How do you get a grip on a helical surface that offers so little to hold? At this site, small alanines lie among leucines, a valine and a tryptophan, with acidic and amide side chains close by. A binder has to cover the greasy part while accommodating the polar neighbors.

Our target is an Hpt domain-containing protein from Gammaproteobacteria: MTELSPRAQVLQAQLLRRYLDSIPEKLTQLADAWAVVQASAWSADSLARLKTPVHRLAGSAGSYGLEEVGLAARTLDASLKVSGPTPEQQDEIEQQLETLLCALAVAQKKT

We start from this nanobody: QVQLVESGGGLVQPGRSLRLSCAASGYIGDVLLMAWYRQAPGKQRELVASINKFGNTVYADSVKGRFTISRDNGKNTVYLQMNSLKPEDTAVYYCNVFPGAYWGQGTQVTVSS

Co-folded model of the target and the binder:
Amino acid sequence: MTELSPRAQVLQAQLLRRYLDSIPEKLTQLADAWAVVQASAWSADSLARLKTPVHRLAGSAGSYGLEEVGLAARTLDASLKVSGPTPEQQDEIEQQLETLLCALAVAQKKT
Amino acid sequence: QVQLVESGGGLVQPGRSLRLSCAASGYIGDVLLMAWYRQAPGKQRELVASINKFGNTVYADSVKGRFTISRDNGKNTVYLQMNSLKPEDTAVYYCNVFPGAYWGQGTQVTVSS
Repeated sequence: MTELSPRAQVLQAQLLRRYLDSIPEKLTQLADAWAVVQASAWSADSLARLKTPVHRLAGSAGSYGLEEVGLAARTLDASLKVSGPTPEQQDEIEQQLETLLCALAVAQKKT
Repeated sequence: QVQLVESGGGLVQPGRSLRLSCAASGYIGDVLLMAWYRQAPGKQRELVASINKFGNTVYADSVKGRFTISRDNGKNTVYLQMNSLKPEDTAVYYCNVFPGAYWGQGTQVTVSS
């Protein structure tokens, strides 16, 4: 069994704390990007702008043990690969975004 | 229980102005966005404008420069100032808070000569 040194454990705790403290900003970034998707009637540019923060969460959340955030972000990230989503795909994207926001809010409260 | 109450709709001539208001009550948790949507007959509901908790705004291209969204500080009240109204703005206007599926009853805006 390999354990982190005491110095590495402190660094990991500091990095996790900083990641969790950024959740309010991440929530705001996601909400603002979502508003642009809606205002642009689902334009390709707006979907790409929403995908960027979602993709970052999908790649990073697991490293901090935030598995529900990671799963929700990966699910939404995959759905955002489509261009010109159908009404059914739009409903799925909205539901997946709500799931991601909930997972982020839950993660924030555990701190 | 969340309640959203819209007001300010009516029948006006093209080029005139209206101001919509919406009061939200009973919401628990953070309201990330307050928004106005509209739906014309036979069309899907579309976002008109939104404002986040810091006052940052987003507008549909069709209303930029004519409509202004604002909020009352310290209250969950949002306004839509609609100037230079066009027949194409005719719709039921709905207030919305995000996240969640909270909508008001809607207020009719009709722009006709």

Every complex I describe is a model, and every binding outcome is a prediction drawn from such models, with nothing measured. Numbering runs sequentially along each chain, with no antibody scheme. Changes are always in the binder, and each design is compared with the baseline, the best one so far.

We begin with p.Leu32Met in CDR1, where leucine rests against the target's Leu27 and Ala31. The predicted consequence is that binding worsens sharply. The model cannot settle on a bound arrangement. Methionine is also hydrophobic, so the likely issue is shape: a flexible, unbranched chain replaces a compact, branched one.

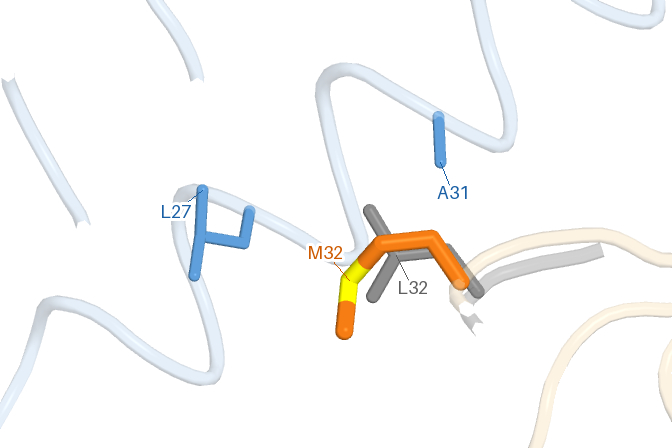
Here is p.Leu32Met beside target Leu27 and Ala31, with the old side chain gray, the new one orange and target residues blue. Dashes in these pictures mark polar contacts in a single prediction; the text counts only contacts that most of the models share.

Next is p.Val58Ile in CDR2, where valine touches the target's Ala35 and Val36. Modeled binding deteriorates badly. Isoleucine keeps both partners, and binder Phe98 even gains contact with target Glu98, so the contacts don't explain the loss.

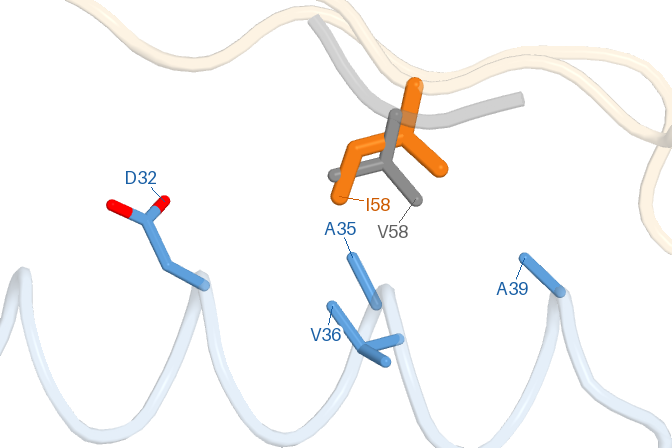
This is p.Val58Ile with target Asp32, Ala35, Val36 and Ala39.

Back in CDR1, p.Leu33Glu replaces a leucine lying against the target's Ala31. The change is predicted to impair binding severely, and no reliable complex emerges. Presumably a carboxylate is unwelcome over a methyl group, especially with the target's acidic Asp32 nearby.

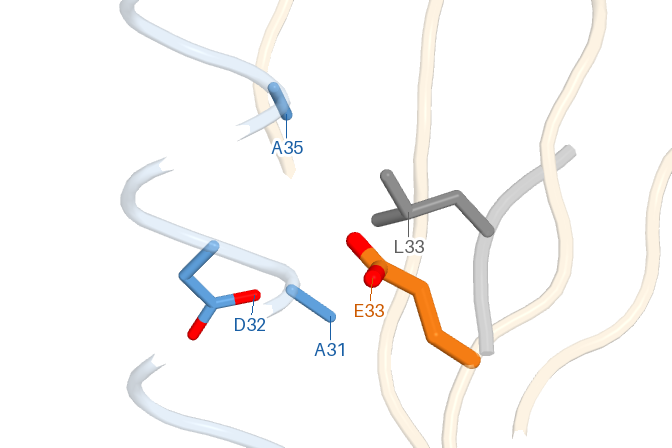
We see p.Leu33Glu near target Ala31, Asp32 and Ala35.

In CDR3, p.Pro99His removes a proline that meets the target's Leu101. Computed binding is far worse than the baseline's. With no trustworthy placement to inspect, I can only suggest that the loop needs proline's rigidity or has no room for histidine.

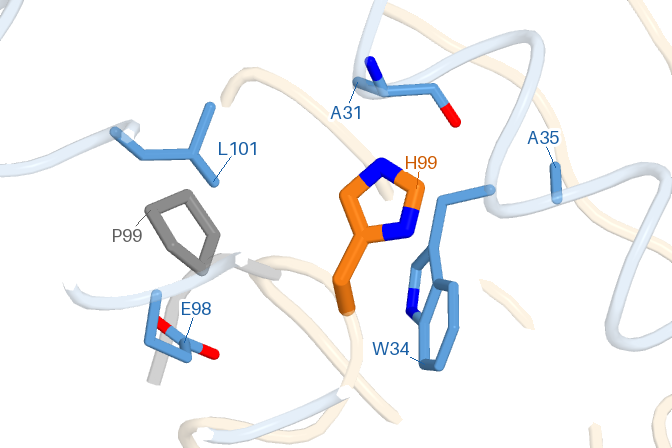
The p.Pro99His variant is laid onto the baseline pose, near target Trp34, Glu98 and Leu101.

With p.Pro99Val, that same proline against target Leu101 gives way to a small hydrophobic residue. In the prediction, binding falls steeply, and again the docking is uncertain. Since histidine and valine both fare poorly, proline's constraint on the backbone is the more plausible explanation.

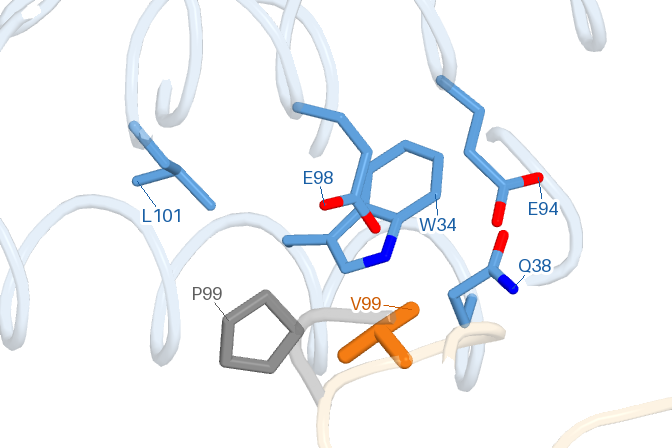
The p.Pro99Val variant is laid onto the baseline pose, with target Trp34, Glu98 and Leu101.

One position along, p.Gly100Ser alters a glycine whose backbone hydrogen-bonds to the target's Glu98. Predicted binding improves, and this becomes the baseline. Yet serine makes no persistent target contact in this model, so the interface offers no clear reason.

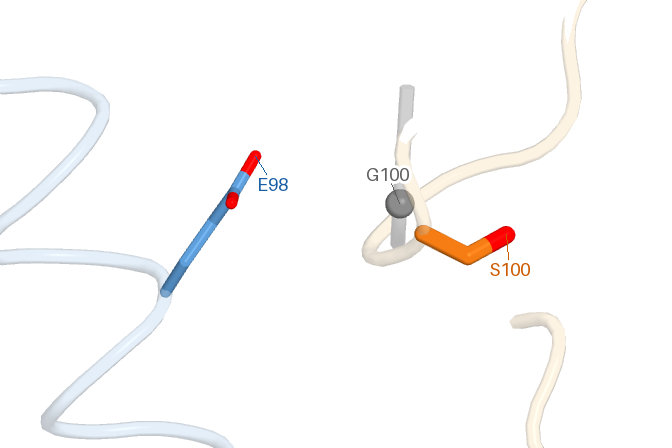
This view shows p.Gly100Ser and target Glu98.

Now p.Gly29Asp, at a CDR1 glycine with no lasting target contact. The model suggests it makes no real difference to binding. Aspartate finds no partner either, and its charge probably stays in solvent. We keep glycine.

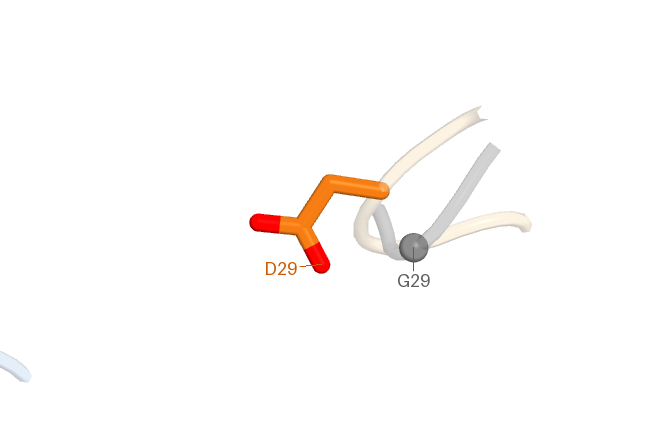
Here is p.Gly29Asp, with no target residue close enough to draw.

The next design combines p.Leu33Tyr and p.Phe54Glu. The leucine touches target Ala31, and the phenylalanine, in CDR2, touches target Thr28. Modeled binding is better than the baseline's, so both changes go forward. Tyrosine covers the target's Ala31 and Ala35 and hydrogen-bonds to its Gln38, while the glutamate has no regular partner. Binder Asp30 gains a salt bridge to target Lys109, and CDR3 loses contacts with target Leu97 and Leu101 through Phe98 and Pro99, respectively. A flat ring with a polar tip seems well suited to alanines bordered by an amide, but we cannot divide the credit between the two changes.

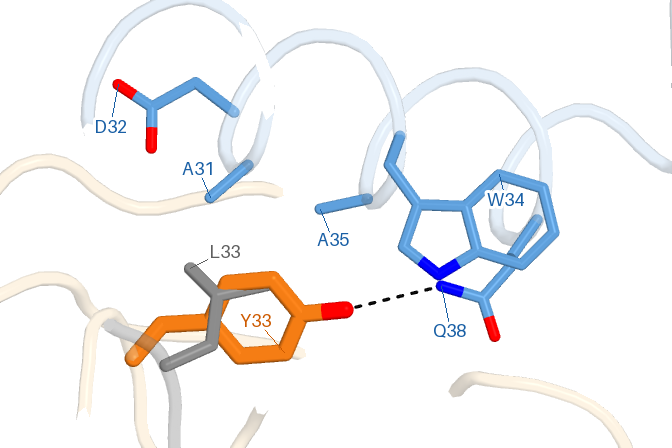
We see p.Leu33Tyr with target Ala31, Ala35 and Gln38.

In CDR3, p.Phe98His replaces a ring nestled against the target's Ala31, Trp34 and Leu101. The computed result is that binding worsens. Histidine trades those contacts for a hydrogen bond to target Glu98. Other hydrogen bonds appear, but binder Tyr33 loses target Ala35 and Gln38, and the salt bridge goes. The polar gains apparently cannot repay the lost hydrophobic burial.

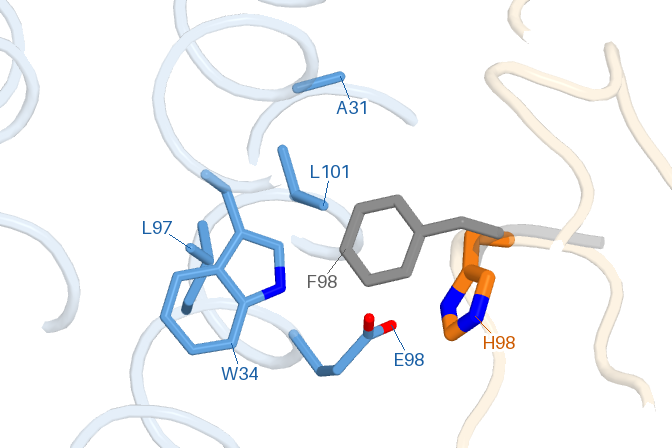
This is p.Phe98His among target Ala31, Trp34, Leu97, Glu98 and Leu101.

Consider p.Ser50Tyr, at a CDR2 serine that only grazes the target's Ala35. Predicted binding deteriorates greatly. Tyrosine contacts the target's Ala31, Asp32 and Ala35, hydrogen-bonding to both the backbone and side chain of that aspartate. But the binder shifts, its Leu32 leaves target Ala31 and Leu101, and the salt bridge breaks. The ring probably wins its contacts by displacing a better fit.

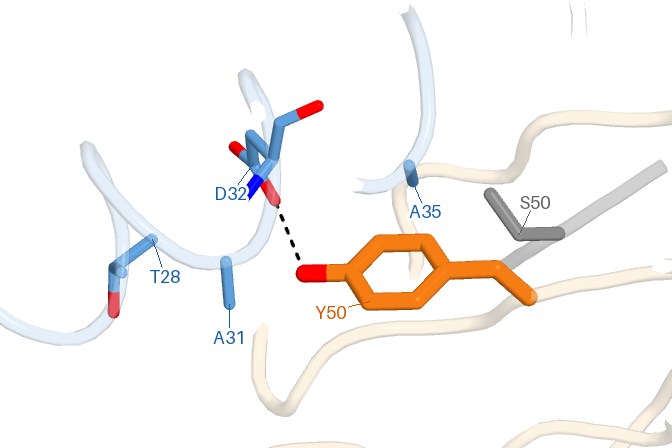
Here is p.Ser50Tyr with target Thr28, Ala31, Asp32 and Ala35.

With p.Leu32Ala we shorten the leucine that, in this baseline, reaches the target's Leu27, Ala31 and Leu101. This is expected to weaken binding drastically. The model finds no dependable pose, perhaps because a lone methyl cannot fill the space between those residues.

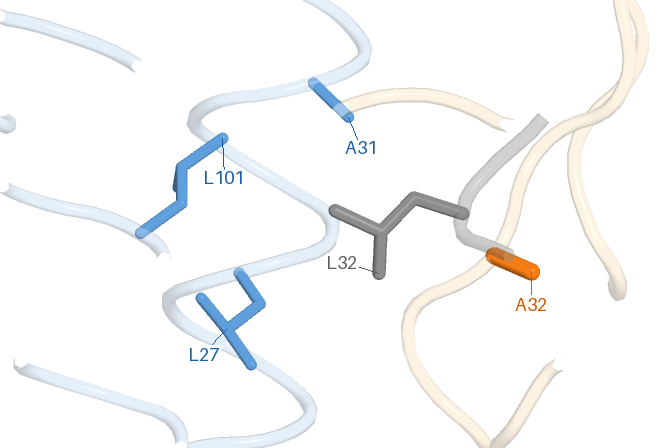
We see p.Leu32Ala facing target Leu27, Ala31 and Leu101.

Now take p.Leu32Arg together with p.Val58Pro, altering that same leucine and the valine on target Ala35 and Val36. Predicted binding is far below the baseline's, with no convincing complex. A charge in a greasy patch could be responsible, as could a proline distorting the backbone, and this design cannot separate them.

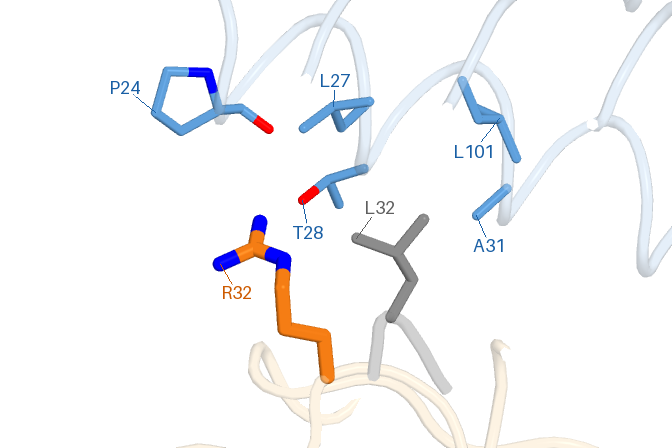
The variant with p.Leu32Arg is laid onto the baseline pose, near target Leu27, Ala31 and Leu101.

Another pair, in CDR2, is p.Asn56Ser with p.Val58Ile. The asparagine has no stable target contact, while the valine sits on target Ala35 and Val36. In the model, binding drops heavily and the placement becomes uncertain. Isoleucine already fared badly alone, so it is the natural suspect, though serine's own effect is unknown.

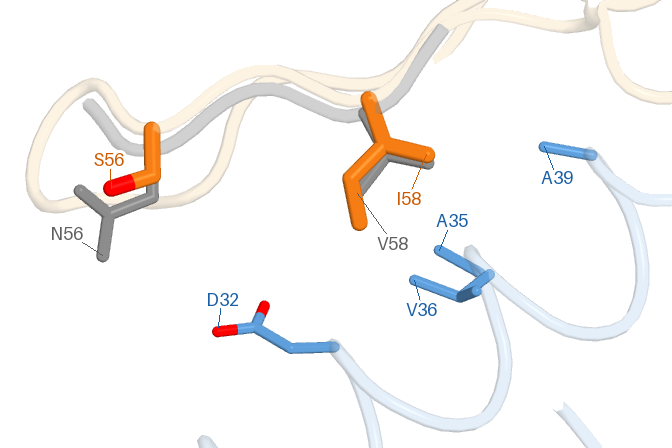
This shows p.Val58Ile and p.Asn56Ser with target Asp32, Ala35, Val36 and Ala39.

With p.Tyr33Glu we replace the tyrosine that covers target Ala31 and Ala35 and bonds to target Gln38. Computed binding deteriorates severely, and no credible pose remains. Glutamate has now done poorly in place of both leucine and tyrosine, which suggests this position needs a largely nonpolar body.

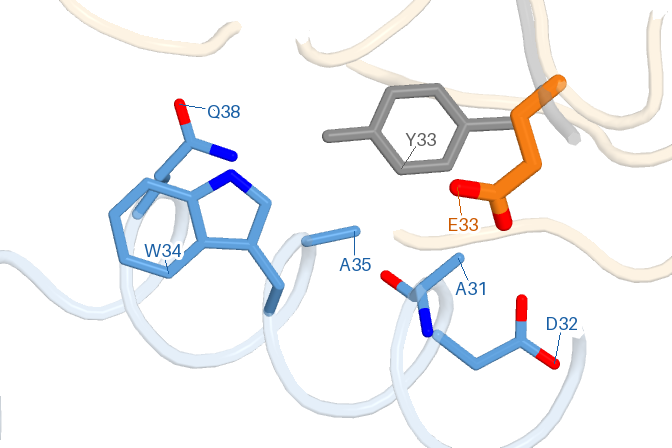
The p.Tyr33Glu variant is laid onto the baseline pose, beside target Ala31, Asp32, Ala35 and Gln38.

Next door, p.Met34Ile changes a CDR1 methionine that makes no sustained target contact. The prediction is that it improves binding, and we adopt it. Isoleucine also stays off the target, but binder Phe98 adds contacts with target Leu97 and Glu98. The salt bridge disappears, as do the contacts between binder Tyr37 and target Gln38. The benefit may be indirect, with altered internal packing adjusting how the loops sit.

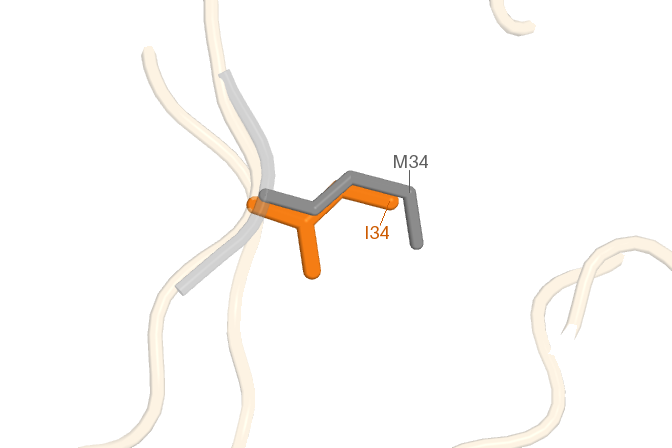
Here is p.Met34Ile, with no target residue near enough to show.

Then p.Ser100Gly restores glycine where serine, in the current baseline, hydrogen-bonds to the target's Glu98. Modeled binding is on par with the baseline's. Glycine merely brushes that glutamate, so the bond seems to be worth little here. Serine stays, though its earlier advantage evidently depends on context.

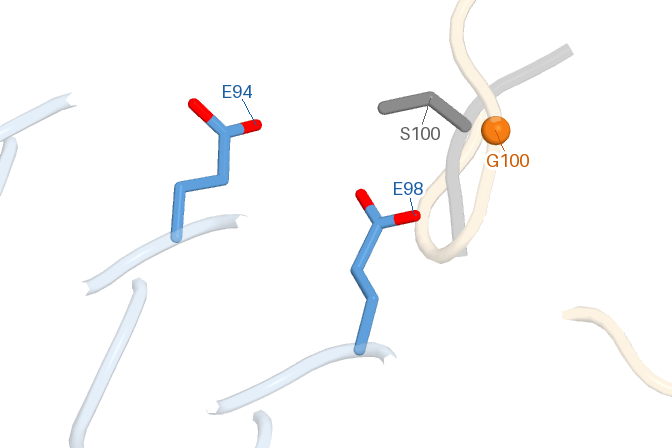
We see p.Ser100Gly with target Glu94 and Glu98.

With p.Leu32Tyr, an aromatic ring replaces the leucine now touching target Leu27 and Ala31. The predicted effect is that binding worsens greatly. Tyrosine keeps the target's Leu27 but exchanges its Ala31 for Pro24. Binder Tyr37 and Pro99 regain contacts, while binder Gln44 loses target Pro87 and binder Val58 loses target Val36. The ring is probably too large to sit where leucine does.

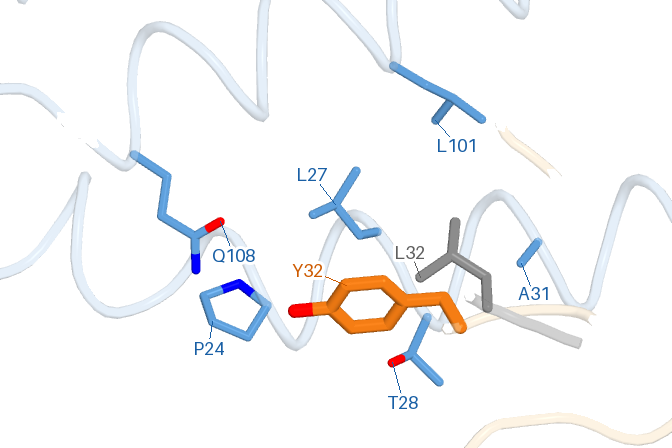
This is p.Leu32Tyr with target Pro24, Leu27, Thr28 and Ala31.

The best design overall carries p.Leu33Tyr, p.Met34Ile, p.Phe54Glu and p.Gly100Ser. Its predicted binding is far better than the starting nanobody's, and its interface is modeled with confidence.

Here is its sequence: QVQLVESGGGLVQPGRSLRLSCAASGYIGDVLYIAWYRQAPGKQRELVASINKEGNTVYADSVKGRFTISRDNGKNTVYLQMNSLKPEDTAVYYCNVFPSAYWGQGTQVTVSS

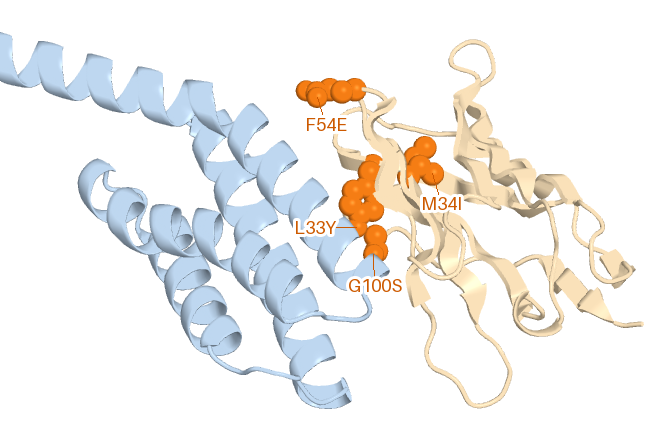
The whole complex shows the target in pale blue, the binder in pale orange, and side chains that differ from the start as orange spheres.

So what does this target want? The predictions favor closely fitted hydrophobic side chains with a few polar contacts around them. In the binder, that means leucine at 32 against target Leu27 and Ala31, valine at 58 against target Ala35 and Val36, and phenylalanine at 98 over target Ala31, Trp34, Leu97, Glu98 and Leu101. At 33 they favor a largely nonpolar side chain, with tyrosine, introduced alongside Glu54, also reaching target Gln38. Binder Pro99 and Ile34 seem to help by shaping the structure.

Framework residues Gln44, Leu47 and Ala60 extend the modeled interface, and binder Asn52 hydrogen-bonds to target Asp32, though none of these was varied. Binder positions 29 and 100 look more forgiving.

The predictions argue against resizing or reshaping the side chains at 32 and 58, putting an acid at 33 or a bulky ring at 50, making 98 more polar, and removing the proline at 99. Above all, they favor preserving the hydrophobic fit over adding hydrogen bonds at its expense.